# Editing a minibinder against a DUF1829 domain-containing protein

The target is a DUF1829 domain-containing protein, or possibly one domain of it: MKKTEIDTLIDSYFKWLKENTSSKIINDTWSEITTPYLDRHNDCLQIYAKKEGDKIILSDDGYIIDDLKTCGCYLDSPRRKEILNTTLRGFGVLLDDNQLIVKTLAENFPQKKHDLIQAMLAVNDLFYLSKPQVQNLFFDDVVAWFDKNDIRYVQKVKFSGKTGFDNMFDFSIPKSRKYSERLVQTITNPSKENSMNLVFKWIDTKDERPAESVLFAMLNDSEKAIASQVNEAFSNYGINVVPWSEKEKFVEKLAS

The starting design is an 88-residue minibinder: METVRERFEEEFEERIEEDEEKFEENFENFTPEDILDFLYDRFLKALEELKDNGIKITEDDKDEFPYIFFKFFYKFLRRFYRRRRRRR

The binder's second and third helices cover a site with two characters. On one side, the target offers a largely hydrophobic surface: Met196, Val199, Phe200, Ile203 and Tyr237 on helices, and Phe165 on a strand. The other side is more polar, with Asp43, Asp61 and Asp66 among the aromatic rings of Trp30, Tyr48 and Tyr63.

All the structures and binding effects described here come from computation, not from measurement.

## Trial 1: E33D + L44Y + R87Q

E33D + L44Y + R87Q is predicted to impair binding. In the starting design, the binder's Glu33 hydrogen-bonds to the target's Asn236 and Tyr237, Leu44 rests against the target's Thr163, and Arg87, in the tail, has no lasting partner. A shorter aspartate may fall short of Asn236, and tyrosine may crowd Thr163, but the variant has no reliable pose in which to check either idea.

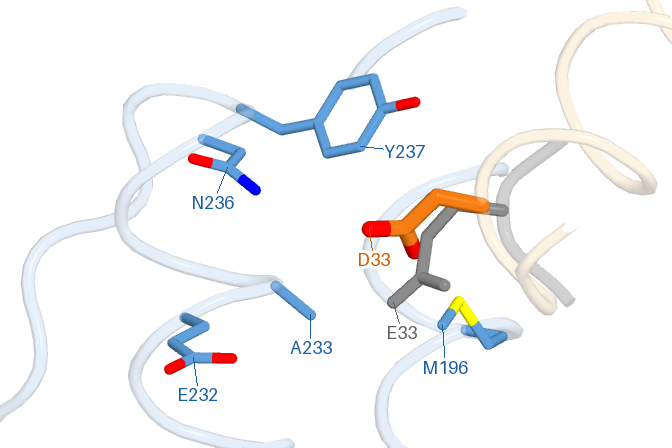
E33D near the target's Asn236 and Tyr237, with the old side chain in gray, the new one in orange and target residues in blue. The close-ups each come from a single predicted structure, whose polar contacts are dashed; only those that persist from model to model count as bonds in the text.

## Trial 2: F43I + Y74E + R78L

With F43I + Y74E + R78L, predicted affinity decreases. The binder gives up Phe43, which lay against the target's Thr163 and Phe165, and Arg78, which formed a salt bridge with the target's Asp43. It also puts an acid at position 74, where tyrosine touched the target's Glu193. Charge repulsion and lost packing are both plausible causes, though the model cannot place this variant with confidence.

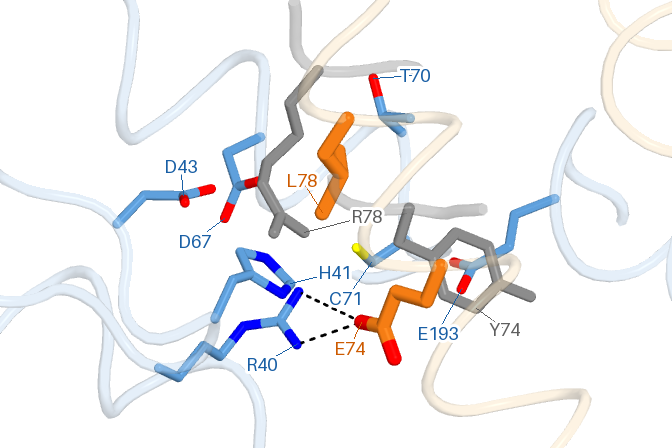
Y74E and R78L with the target's His41, Asp43 and Glu193.

## Trial 3: K62Y + F70N

K62Y + F70N underperforms in silico. On the binder's third helix, Lys62 hydrogen-bonded to the backbone of the target's Gly164 and leaned on Phe165, while Phe70 covered the target's Asn197 and Phe200. One edit adds a ring and the other removes one. With no dependable pose, their effects cannot be separated.

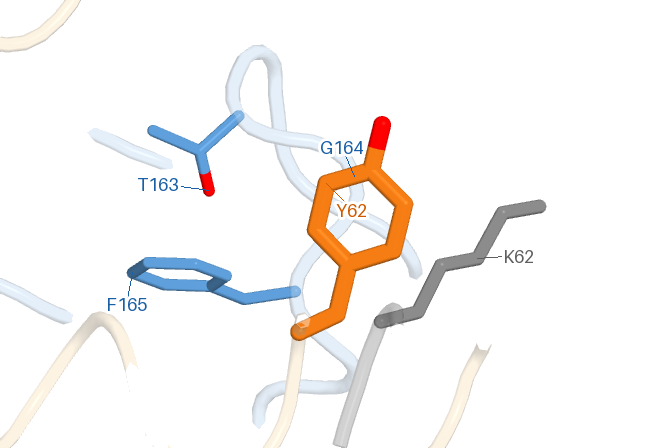
K62Y beside the target's Thr163, Gly164 and Phe165.

## Trial 4: E33M + D37E

The pair E33M + D37E is predicted to impair binding. Both original acids, on the binder's second helix, hydrogen-bonded to the target's Tyr237. Methionine cannot repeat glutamate's side-chain bond to the target's Asn236, and the longer acid at 37 might fit less well. Both ideas are tentative, since the binder's placement becomes uncertain.

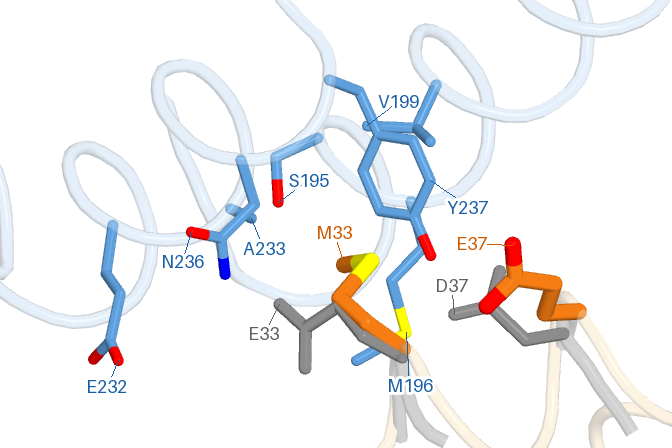
E33M and D37E near the target's Ala233, Asn236 and Tyr237.

## Trial 5: E33P + Y74F

Predicted affinity decreases with E33P + Y74F. Proline has no backbone NH and could disturb the binder's second helix where it meets the target's Asn236 and Tyr237. The other edit only removes a hydroxyl near the target's Glu193. Proline is the likelier culprit on chemical grounds, but no convincing pose emerges to confirm it.

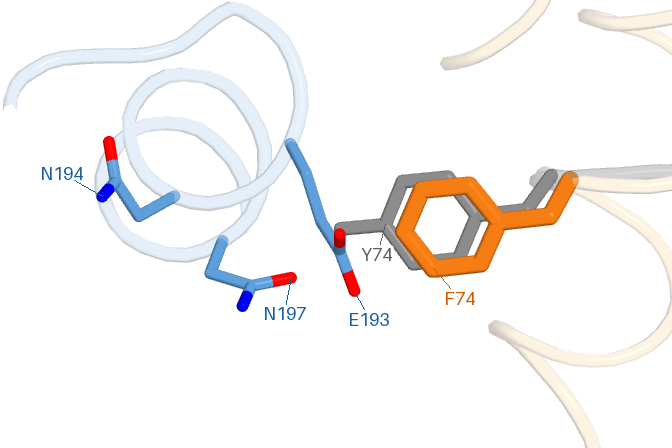
Y74F near the target's Glu193 and Asn197, with the variant laid onto the earlier design's pose.

## Trial 6: R78Q + R82V

R78Q + R82V leaves predicted affinity about the same. The binder's Gln78 still touches the target's Tyr63 but loses arginine's bonds to His41 and Asp43. Val82 has no steady contact, whereas arginine reached the target's Gln46 and Tyr63.

The pose also shifts, bringing the binder's Pro32, Leu36 and Tyr40 against the target's Met196, Phe200 and Thr163, respectively. That packing may offset the lost polar bonds. The starting design remains the best design so far.

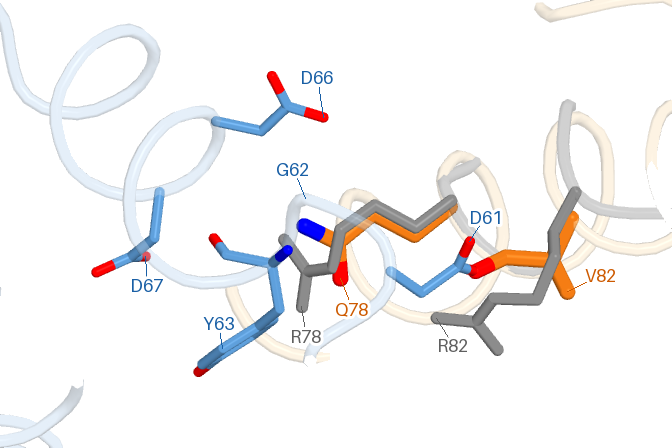
R78Q and R82V near the target's Asp61, Tyr63 and Asp66, with the old binder laid onto the new pose.

## Trial 7: K62Y + P66Q + R86F

K62Y + P66Q + R86F is predicted to improve binding by a large margin. The binder's Tyr62 lies against the target's Thr163 and Phe165, and trades lysine's hydrogen bond to Gly164 for one to Thr163. Gln66 touches the target's Phe200, where proline touched Phe165, and probably suits the middle of a helix better. At the helix's far end, Phe86 replaces a hydrogen bond to the target's Tyr48 with packing against Trp30, Tyr48 and Asp61.

Nearby, the binder's Phe43 moves from the target's Phe165 to Phe200, and Lys51 gains a bond to the Thr163 backbone. Better coverage of the target's rings may explain the gain, though no single edit can claim it. K62Y also appeared in trial 3, so its companions evidently matter. All three edits carry forward.

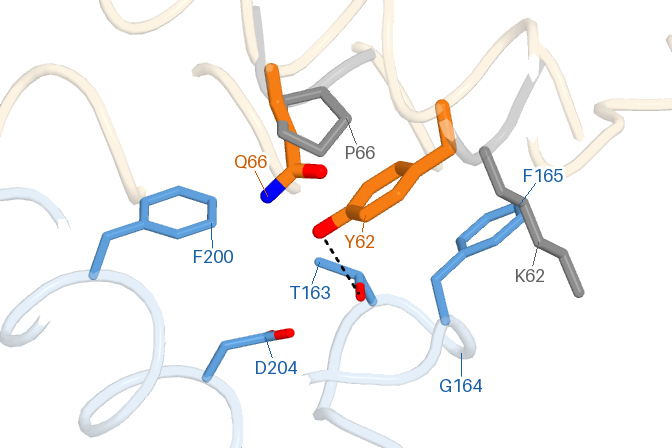
K62Y and P66Q with the target's Thr163, Phe165 and Phe200.

## Trial 8: K51L + F86E

Under K51L + F86E, predicted affinity decreases sharply, and no reliable pose remains. Leucine at binder position 51 cannot supply lysine's hydrogen bond to the target's Thr163 backbone. Glu86 removes a ring from the target's Trp30 and Tyr48 and brings negative charge toward Asp61. Either change could be costly.

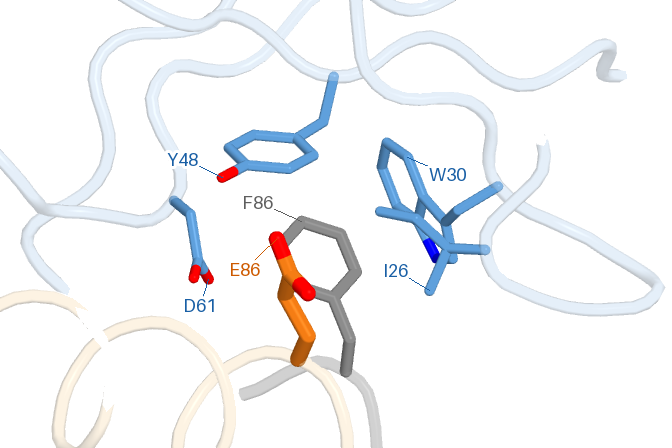
F86E near the target's Ile26, Trp30, Tyr48 and Asp61, with the variant laid onto the earlier design's pose.

## Trial 9: Y40Q + F70S

Y40Q + F70S underperforms the best design so far by a wide margin in silico. The binder's Tyr40 spanned the target's Lys162, Phe200 and Ile203 and hydrogen-bonded to Asp204, while Phe70 covered the target's Met196, Asn197 and Phe200. Stripping both rings from around Phe200 probably leaves too little hydrophobic contact, although the variant cannot be confidently placed.

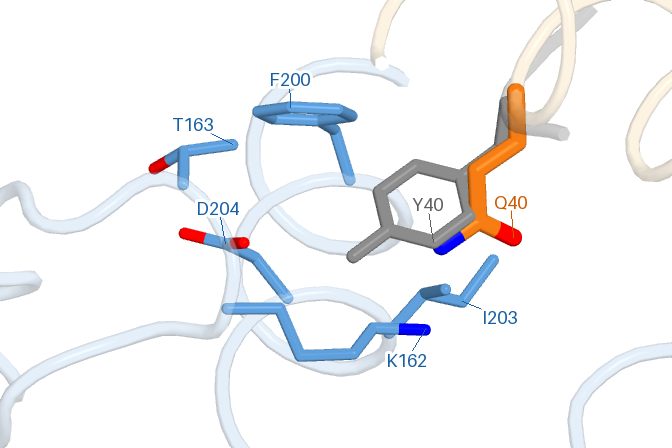
Y40Q beside the target's Phe200, Ile203 and Asp204.

## Trial 10: R82H + R85W

R82H + R85W is predicted to impair binding severely, leaving no trustworthy pose. The binder's Arg82 contacted the target's Gln46 and Tyr63, and Arg85 rested on the target's Asp61. Two flexible, positive side chains become rigid, largely neutral rings beside an acidic surface. Losing Arg82 was tolerated in trial 6, so the trouble may lie at position 85 or in the pairing.

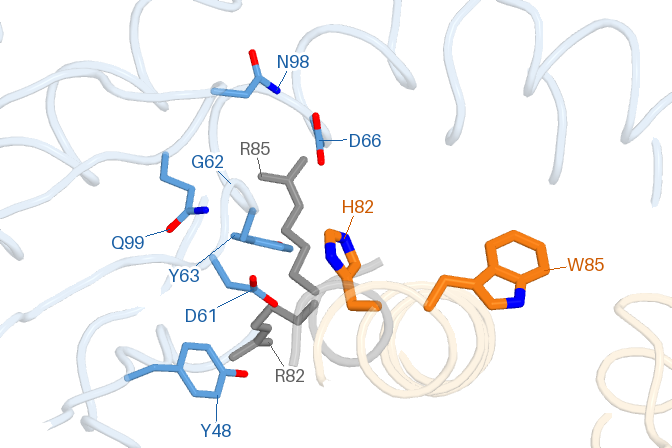
R82H and R85W near the target's Asp61, Tyr63 and Asp66.

## Trial 11: F43W + E59R

A steep decrease in predicted affinity follows F43W + E59R. The binder's Phe43 fitted against the target's Thr163 and Phe200, where tryptophan may be too bulky. Glu59 only grazed the target's Phe165, so its contacts say little about the charge reversal. The variant's own pose is too uncertain to settle the cause.

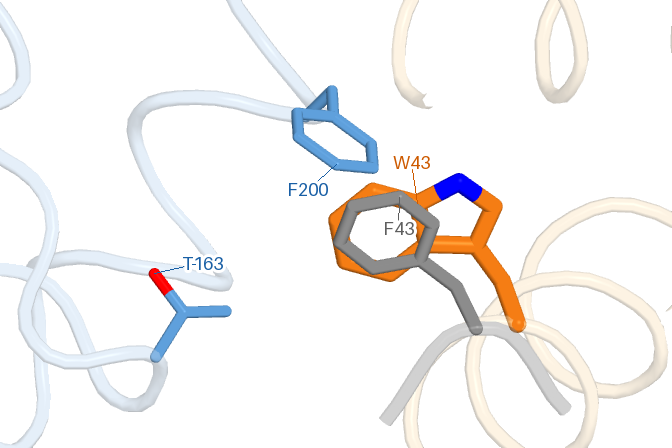
F43W with the target's Thr163 and Phe200.

## Trial 12: K51R + Y74F

K51R + Y74F outperforms the best design so far in silico. The binder's Arg51 preserves the hydrogen bond to the target's Thr163 backbone. Phe74 gives up tyrosine's bond to the target's Glu193 backbone, but still packs against that residue and adds Thr70. Elsewhere, the binder's Arg82 gains a salt bridge with the target's Glu32.

The ring's packing seems to matter more than its hydroxyl, which adds to the suspicion about proline in trial 5. Both edits are kept.

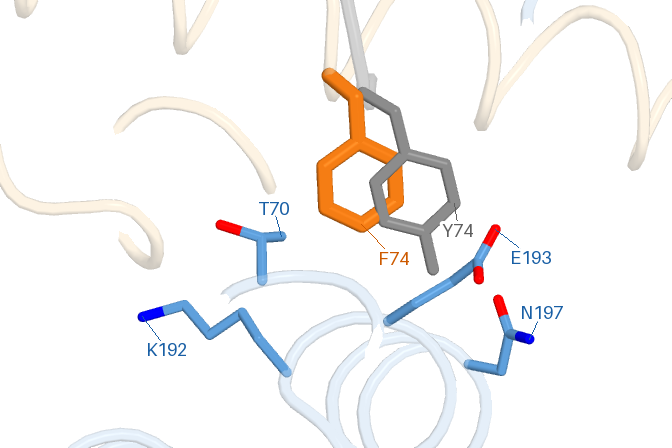
Y74F among the target's Thr70, Lys192 and Glu193.

## Trial 13: L36F + D37F

With L36F + D37F, predicted affinity increases. The binder's Phe36 keeps leucine's contacts with the target's Met196, Ile203 and Tyr237 and extends to Val199 and Phe200. Phe37 exchanges a hydrogen bond to the target's Tyr237 for packing on that ring and Ile203. The binder's Glu33 also loses its backbone bond to Tyr237. On such a hydrophobic surface, burying more area plausibly outweighs those bonds, and both phenylalanines carry forward.

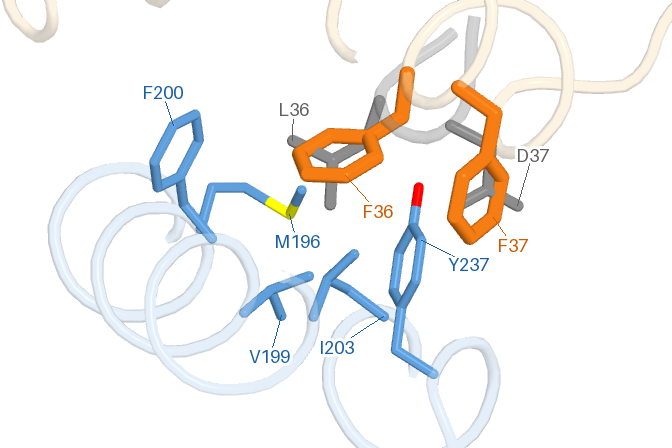
L36F and D37F with the target's Met196, Val199, Phe200, Ile203 and Tyr237.

## Trial 14: E59Q + L77E

E59Q + L77E is predicted to improve binding. Both binder positions previously just brushed the target. Now Gln59 packs against the target's Phe165 and Asp166 and hydrogen-bonds to the Asp166 backbone, while Glu77 forms a salt bridge with the target's Lys192. The binder's Tyr62 also moves a hydrogen bond from the target's Thr163 to Asn167 and reaches Phe200.

Charge matching may help, since an acid leaves the vicinity of Asp166 and another arrives beside a lysine. It cannot be the whole story, as trial 11 also removed Glu59, though alongside a different edit. The pair joins the best design so far.

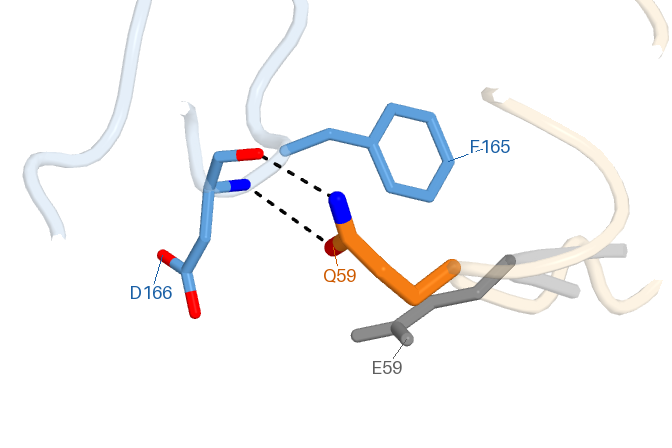
E59Q beside the target's Phe165 and Asp166.

## Trial 15: E33V + Y62R + F70N

E33V + Y62R + F70N performs about level with the best design so far in silico. The binder's Val33 keeps the packing on the target's Asn236 and Tyr237 without the hydrogen bond. Arg62 retains the target's Phe165 and Asn167 and bonds to the Asp166 backbone, but lets go of Thr163, Phe200 and Asp204. Asn70 trades packing on the target's Met196, Asn197 and Phe200 for a hydrogen bond to Asn197.

The binder's Phe43 and Phe65 return to the target's Phe165, perhaps compensating. Unlike in trial 3, F70N is tolerated here, suggesting that the need for this ring depends on the rest of the interface. None of these edits is kept.

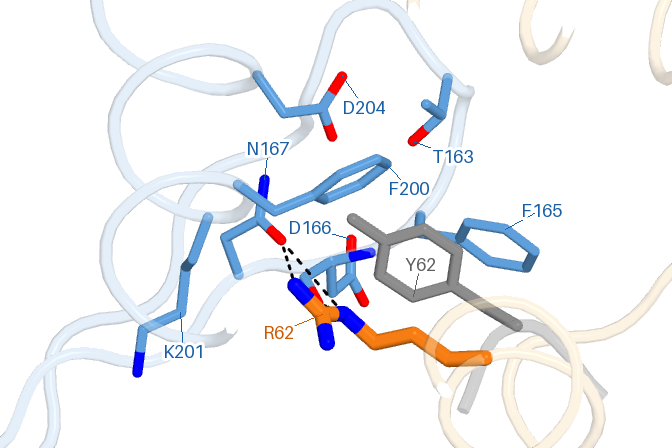
Y62R near the target's Phe165, Asp166, Asn167 and Asp204.

## What this target wants

The best design overall is the one from trial 14: METVRERFEEEFEERIEEDEEKFEENFENFTPEDIFFFLYDRFLKALEELRDNGIKITQDDYDEFQYIFFKFFFKFERRFYRRRRFRR

It carries L36F + D37F + K51R + E59Q + K62Y + P66Q + Y74F + L77E + R86F. Its interface is confidently modelled, and it is predicted to bind far better than the start.

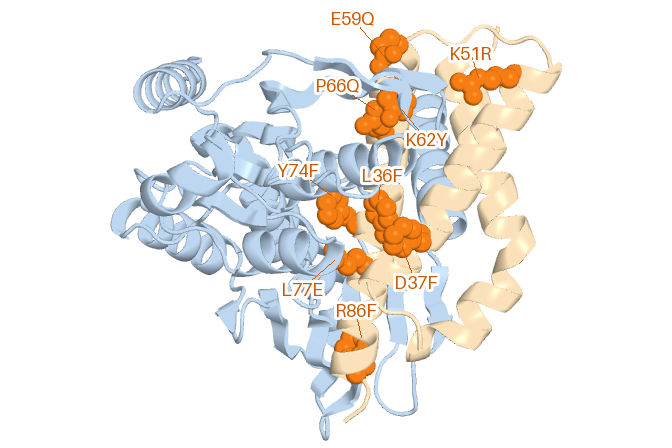
The final complex, with the target in pale blue, the binder in pale orange and side chains that differ from the start as orange spheres.

The predictions favor broad aromatic coverage of the target's Met196, Phe200, Ile203 and Tyr237, supplied by the binder's Phe36, Phe37, Tyr40, Phe43, Phe69, Phe70 and Phe73. The binder's Phe74 extends this toward the target's Glu193, and Phe86 meets a separate patch at the target's Trp30 and Tyr48.

Along the target's stretch from Thr163 to Asn167, they favor side chains that can donate hydrogen bonds: lysine or arginine at binder position 51, glutamine at 59, and tyrosine or perhaps arginine at 62. An acid at binder position 77 suits the target's Lys192, and arginines at 78, 82 and 85 pair with the target's Asp66, Glu32 and Asp61. Positions 33, 70, 78 and 82 show some tolerance, depending on context.

The predictions disfavor combinations that put proline in these helices, resize Phe43, remove both Tyr40 and Phe70, replace both Arg82 and Arg85 with rings, or place acids at 74 or 86, facing the target's own acids. Because every trial changes several residues, these preferences are firmer for the combinations than for any single edit.